Refining an antibody against a bacterial nucleotidyltransferase domain

The target was a bacterial polymerase beta nucleotidyltransferase domain-containing protein: MTHLDKEAIKKDVVRCLAGAKEIRRIVVFGSFLTADAPNDIDVAVFQESKAPYLELAMKYRKMLRPVYRKIAVDVIPVRPEPEQTSFLGEIEAGEVVYER

The starting antibody Fv, with VH and VL each numbered sequentially, was: VH: QVQLVQSGAEVKKPGSSVKVSCKASGYTSIFTLFNWVRQAPGQGLEWMGWIFLASGETYYNPKFKGRVTITADKSTSTAYMELSSLRSEDTAVYYCARGLFPGRLDYWGQGTTVTVSS VL: DIVMTQSPDSLAVSLGERATINCRSSQSLLELDGIMFLEWYQQKPGQPPKLLIYKVSRRASGVPDRFSGSGSGTDFTLTISSLQAEDVAVYYCFHNPLVNNTFGGGTKVEIK

Here is the predicted structure of the unmutated complex.
Amino acid sequence: MTHLDKEAIKKDVVRCLAGAKEIRRIVVFGSFLTADAPNDIDVAVFQESKAPYLELAMKYRKMLRPVYRKIAVDVIPVRPEPEQTSFLGEIEAGEVVYER
Amino acid sequence: QVQLVQSGAEVKKPGSSVKVSCKASGYTSIFTLFNWVRQAPGQGLEWMGWIFLASGETYYNPKFKGRVTITADKSTSTAYMELSSLRSEDTAVYYCARGLFPGRLDYWGQGTTVTVSS
Amino acid sequence: DIVMTQSPDSLAVSLGERATINCRSSQSLLELDGIMFLEWYQQKPGQPPKLLIYKVSRRASGVPDRFSGSGSGTDFTLTISSLQAEDVAVYYCFHNPLVNNTFGGGTKVEIK
């Protein structure tokens, strides 16, 4: 088993998404943070685009392609403004890896 | 733990509509897709479409061509699927399914049997 | 549209032996981003389907090690290394890229 460098992977996520000007915050969450050998990395991308969900999901999947070579990536585009959903629990428990 | 609980069995006449509900319990995240999948007796699984709860955005299998409407209520974490202009070949078990993330169906409801008969 | 074709339609395997189920797509599943969204589901009689494998080869949580997935491009395989009685089910491959999602026709696995 190749040693998985979690810090390098988190850095790669940020670097790969750097070109998307709409992004305000990137949060890594889920089992990647807690497992010794995680199967995937779960990434919430807080962004201010008015584009539809499917378009943003496909865009970010494409940008994260270099990370996929190391670990499976699941990406969720999220609007940063609170539509008052009381439940961002897993994401709120995650690690902010980028914020502006 | 997440459970998906669906509405009860339906018996419908041809030409009518059916609306099936799917309530998620044990979580309240709006950042998930609710998928609908059906299975006719003795047949395989057929994907019908999804709704993204947070935005209300939907995507449909073109096979159903406007006969399916998927909606949701964010406040109750409930998705709905309505199938119109029912035919006998629409007799099936209808499942809702979701994952914590788009693109995986980790959790499935118990299924709702819809029988279309004269 | 991509067609997912499974083979065989049914398979009889002795307890403890290997079961191999094939899924073939009409087009390569390799996305421009390098991801393949190929999943395997198990459905036992009278139950909803259960996710076994996602992204070709990744086991879902709680799935026994005897289940493995492999493949690339157009040809994919689910392998049960040592069939157990509780593995009697219908197995489906599923192409799930969020757009035009498509199930294969299913493969019924029985004990010989």

All structures and binding outcomes described here came from computational prediction, not from measurement.

Round 1 tried VH E57H + VL L32H. VH Glu57 lay against target Pro52 and Tyr53, hydrogen bonding to the Tyr53 backbone, while the backbone of VL Leu32 bonded to target Arg65. The variant was predicted to bind more weakly. It could not be placed reliably on the target, leaving the cause unclear.

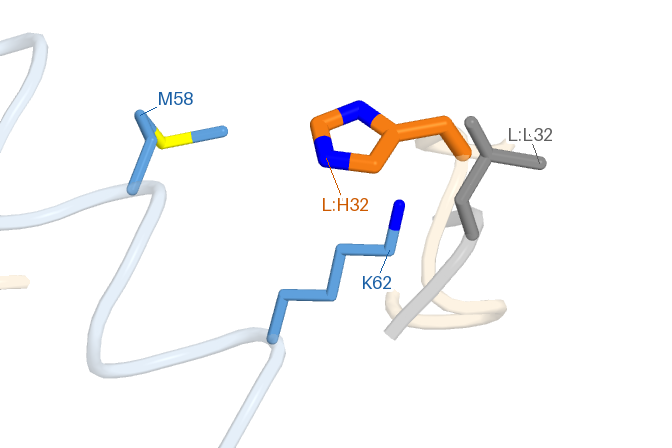
VL L32H near target Met58 and Lys62, with the old side chain in gray, the new one in orange and target residues in blue. Here and below, any dashes link polar atoms that lie close in one sampled model; only those that persist from model to model count as bonds in the text.

In round 2, the substitutions were VL I35P + R58N. VL Ile35 rested on target Tyr68, and VL Arg58 touched target Ala72 and bonded to the Asn39 backbone. The result was a predicted gain, and this became the parent sequence. VL Pro35 kept the Tyr68 contact, whereas VL Asn58 only grazed Asn39. The contacts do not explain the gain, though proline may have stiffened its loop.

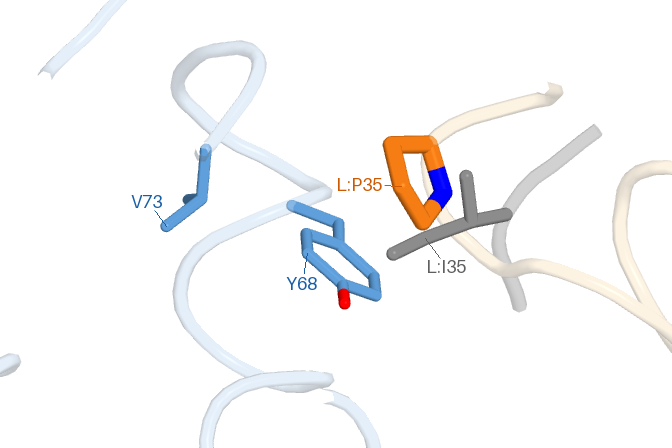
VL I35P beside target Tyr68 and Val73.

Round 3 combined VH L33Y + E57D + L100Y. VH Leu33 and Leu100 brushed target Tyr53 and Phe87, respectively, and VH Glu57 bonded to the backbone of target Tyr53 and Leu54. The trio was predicted to destabilize the complex. VH Tyr100 settled against target Phe87, but VH Tyr33 found no lasting partner and VH Asp57 lost the Leu54 bond, perhaps because aspartate is too short.

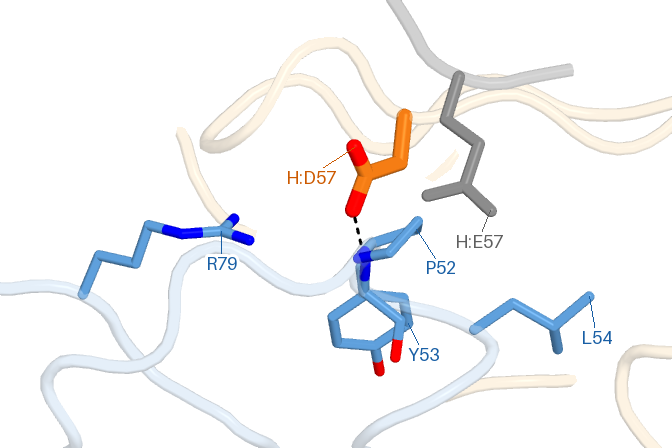
VH E57D with target Pro52, Tyr53 and Leu54.

Next came VH W50Y + F52R + VL K55A. VH Trp50 covered target Leu54, VH Phe52 met target Tyr53, and VL Lys55 formed salt bridges with target Asp40 and Asp74. Weaker binding was predicted. VH Arg52 still reached Tyr53, but VH Tyr50 hardly touched Leu54, and alanine could not replace the salt bridges. Reduced nonpolar contact and lost charge pairing may both have mattered.

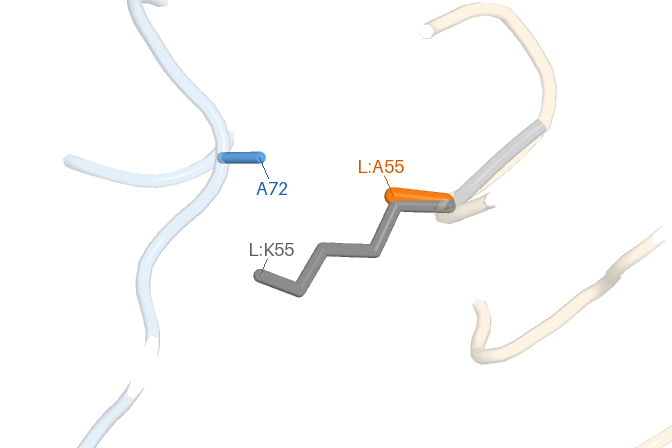
VL K55A near target Ala72, with the old binder overlaid on the new pose.

Round 5 paired VH L33Y + VL P97V. VH Leu33 skimmed target Tyr53, and the backbone of VL Pro97 bonded to target Arg61. This gave a predicted loss. VL Val97 preserved the bond, but VH Tyr33 again had no steady contact, and VH Phe101 left target Phe29. Either substitution might have reshaped the neighboring loops.

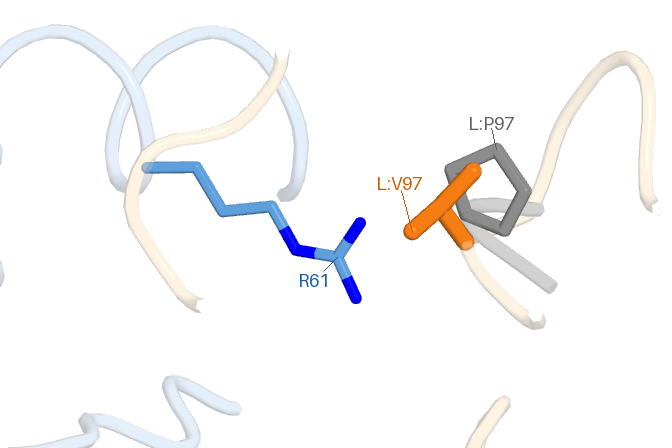
VL P97V next to target Arg61.

Round 6 tested VH L33E + VL P35K, replacing a leucine at the edge of target Tyr53 and a proline against target Tyr68. The variant was predicted to bind far more weakly, and no dependable pose emerged. Putting charges beside these aromatic residues may have been costly.

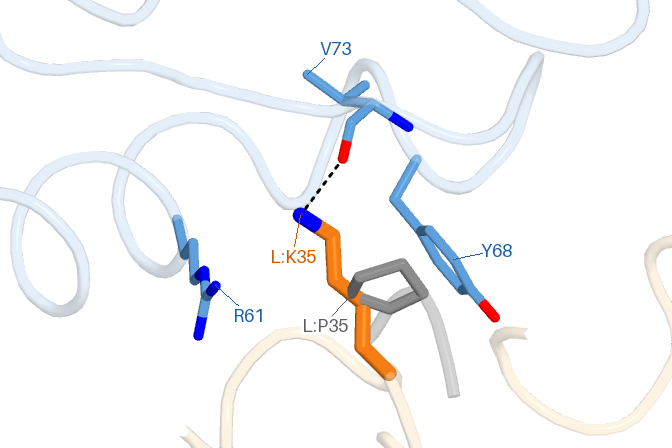
VL P35K with target Arg61, Tyr68 and Val73.

In round 7, VH Y27R + VL L32T changed residues that only grazed target Ser86 and Arg65, respectively. Predicted binding stayed about the same, and the parent sequence was retained. Neither new residue held a contact, although salt bridges appeared between VH Arg104 and target Asp42, and between VL Asp33 and target Arg65. Both substituted positions seemed peripheral in this pose.

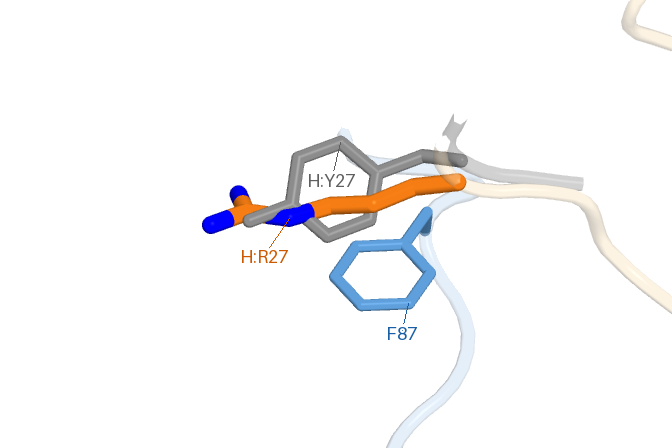
VH Y27R near target Phe87, with the old binder superimposed on the new pose.

Round 8 added hydroxyl groups through VH F31Y + VL F37Y. VH Phe31 sat among target Ile76, Val78, Phe87 and Leu88, while VL Phe37 leaned on target Arg61. The pair was predicted to stabilize the complex and was carried forward. VH Tyr31 contacted target Val78, Pro82 and Phe87. VL Tyr37 kept its packing and added hydrogen bonds to target Arg61 and Asp74, a plausible source of the gain, since tyrosine offers both a flat ring and a polar tip.

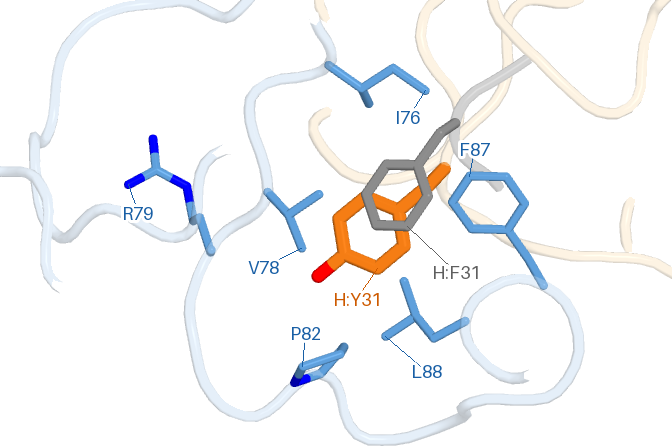
VH F31Y among target Ile76, Val78, Pro82, Phe87 and Leu88.

Round 9 introduced VH S29F + F101G. VH Ser29 touched target Phe87, and VH Phe101 lay against target Phe29 and Phe87. There was little predicted change, so the parent sequence stood. VH Gly101 lost contact, while the new VH Phe29 nestled against target Phe87, Leu88 and Ile91. New hydrophobic packing may have offset what was removed.

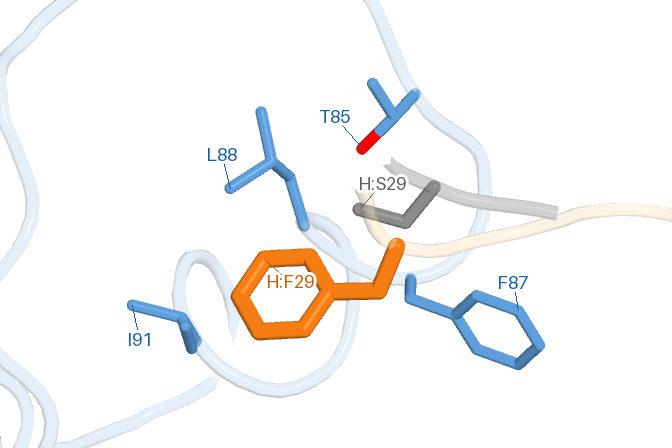
VH S29F with target Phe87, Leu88 and Ile91.

For round 10, the substitutions were VH E57Y + VL N58R. VH Glu57 held the backbone of target Tyr53 and Leu54, while VL Asn58 brushed target Asn39 and Asp40. A large predicted loss followed. VL Arg58 formed salt bridges with target Asp40 and Asp42, but VH Tyr57 made no backbone bonds, and VL Asp33 lost its bridge to target Arg65. The new charge pairs apparently could not compensate.

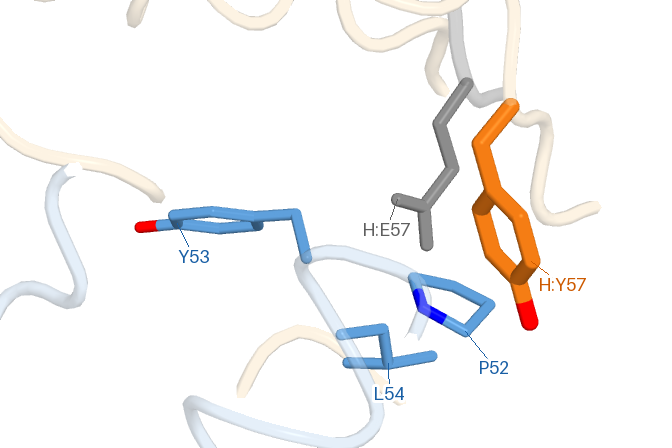
VH E57Y beside target Pro52, Tyr53 and Leu54.

Round 11 brought VH Y27W + VL D33E + P35N. VH Tyr27 now touched target Ser86 and bonded to the Phe87 backbone, VL Asp33 paired with target Arg65, and VL Pro35 rested on target Val73. The variant was predicted to bind more weakly. VL Asn35 gained a bond to the Val73 backbone, but VH Trp27 made only glancing contact and VL Glu33 formed no salt bridge. Keeping the charge was seemingly not enough once the side chain grew longer.

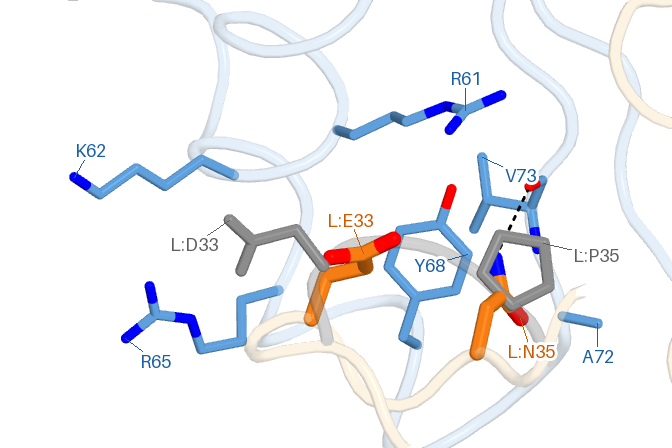
VL D33E + P35N with target Arg61, Lys62, Arg65, Tyr68 and Val73.

Round 12 tried VH Y31F + F52Y + L100I. VH Tyr31 contacted target Val78, Pro82 and Phe87, VH Phe52 met target Tyr53, and VH Leu100 skimmed target Phe87. This variant was predicted to bind more tightly and became the parent sequence. VH Phe31 lay against target Val78, Gln84 and Phe87, VH Tyr52 stayed on Tyr53, and VH Ile100 grazed target Leu88. VH Phe101 also reached target Asp42, and VH Arg104 paired with target Asp74, so the benefit may have been indirect. Reversing VH F31Y here also hinted that VL Tyr37 had driven the round 8 gain.

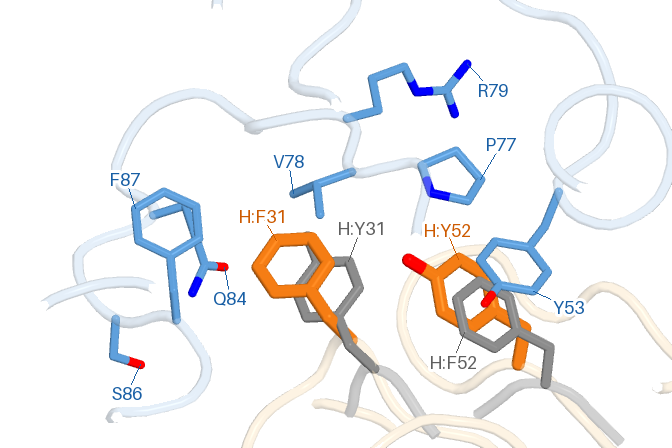
VH Y31F + F52Y with target Tyr53, Val78, Gln84 and Phe87.

Round 13 combined VH Y27R + Y52F + VL G34N. VH Tyr27 bonded to the backbone of target Phe87 and Gly89, VH Tyr52 lay on target Tyr53, and VL Gly34 brushed target Arg61 and Tyr68. Much weaker binding was predicted. VH Phe52 kept its contact, but VH Arg27 made no backbone bonds. VL Asn34 bonded to the Arg61 backbone and pressed against target Arg65 and Tyr68, while the pose shifted and the VL Asp33 salt bridge disappeared. Since VH Y27R had seemed tolerable earlier, crowding at the former glycine was one suspect, though VH Tyr27 also now had more to lose.

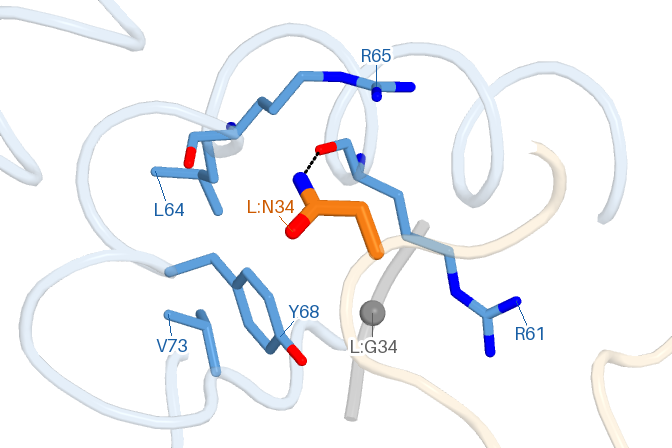
VL G34N near target Arg61, Arg65 and Tyr68.

In round 14, VH F31W + E57F replaced the ring against target Val78, Gln84 and Phe87, and the glutamate holding the target's Tyr53 and Leu54 backbone. The pair was predicted to destabilize the complex greatly. VH Trp31 kept those contacts and added a bond to the target Arg79 backbone, whereas VH Phe57 offered only packing. As in round 10, the loss of the glutamate's hydrogen bonds was a likely cause.

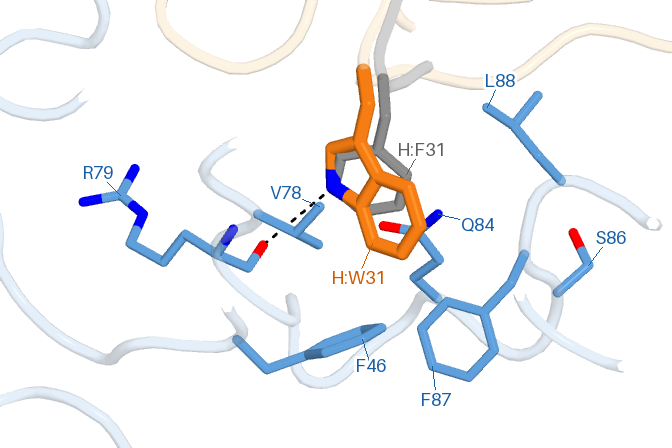
VH F31W with target Val78, Arg79, Gln84 and Phe87.

Round 15 tested VL D33L + L98P. VL Asp33 touched target Arg61 and Lys62 and paired with Arg65, while VL Leu98 covered target Leu54 and Met58. The outcome was a large predicted loss. VL Leu33 merely grazed target Tyr68, and VL Pro98 kept only Leu54. Both the charge match and the nonpolar fit along this helix probably suffered.

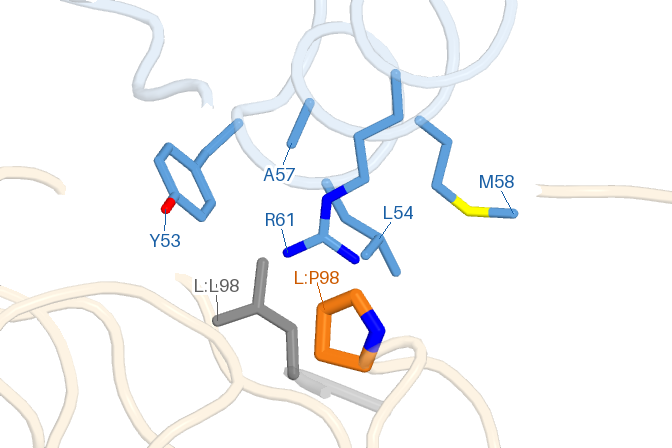
VL L98P beside target Leu54, Met58 and Arg61.

Round 16 applied VH F31A + VL D33N + K55A. VH Phe31 sat against target Val78, Gln84 and Phe87, VL Asp33 paired with target Arg65, and VL Lys55 bridged to target Asp40, Asp42 and Asp74. The variant was predicted to bind more weakly. All the replacements made only faint contact, so lost packing and lost salt bridges could each have contributed.

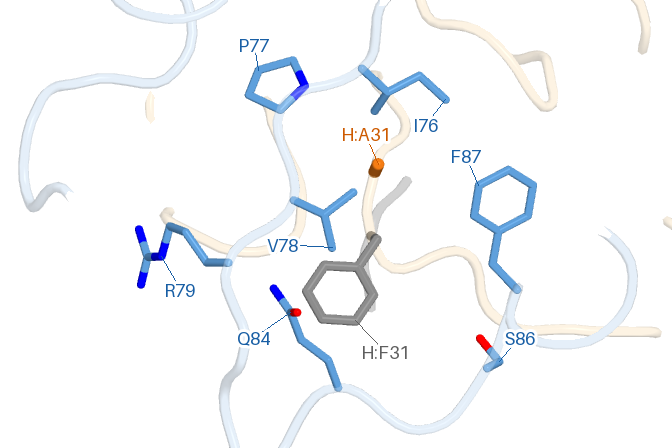
VH F31A with target Val78, Gln84 and Phe87.

The best design came from round 12. It carried VH F52Y + L100I + VL I35P + F37Y + R58N and was predicted to bind far more tightly than the starting antibody: VH: QVQLVQSGAEVKKPGSSVKVSCKASGYTSIFTLFNWVRQAPGQGLEWMGWIYLASGETYYNPKFKGRVTITADKSTSTAYMELSSLRSEDTAVYYCARGIFPGRLDYWGQGTTVTVSS VL: DIVMTQSPDSLAVSLGERATINCRSSQSLLELDGPMYLEWYQQKPGQPPKLLIYKVSNRASGVPDRFSGSGSGTDFTLTISSLQAEDVAVYYCFHNPLVNNTFGGGTKVEIK

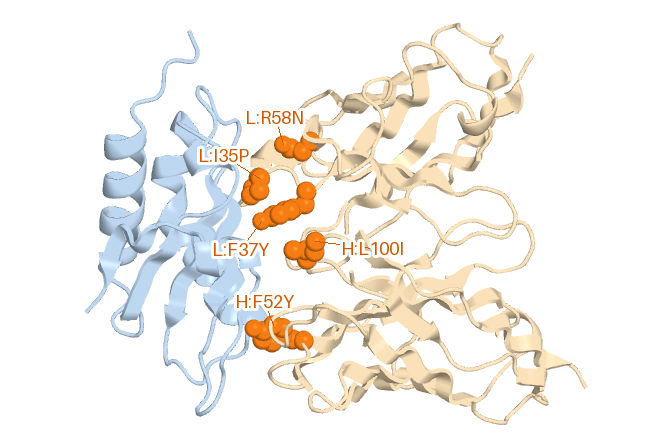
The final complex, with the target in pale blue, the binder in pale orange and side chains that differ from the start as orange spheres.

For this target, the predictions favor precisely placed polar groups, although no substitution was tested alone. VH Glu57 suits the exposed backbone of target Tyr53 and Leu54, and VL Asp33 suits the basic patch around target Arg65. VL Lys55 and VH Arg104 answer the acidic cluster around target Asp74, with VL Tyr37 linking that residue to target Arg61.

The modelled interface also favors aromatic or aliphatic packing: VH Phe31 on target Val78 and Phe87, VH Tyr52 on Tyr53, VH Phe101 on Phe29 and Ile76, and VH Trp50 with VL Leu98 and Val99 around target Leu54 and Met58. The compact VL Gly34 and Pro35 appear worth keeping. The predictions argue against aromatic rings at VH 57, neutral residues at VL 33 or 55, and bulk or charge at VH 33. New contacts elsewhere did not make up for losing the polar anchors in these models.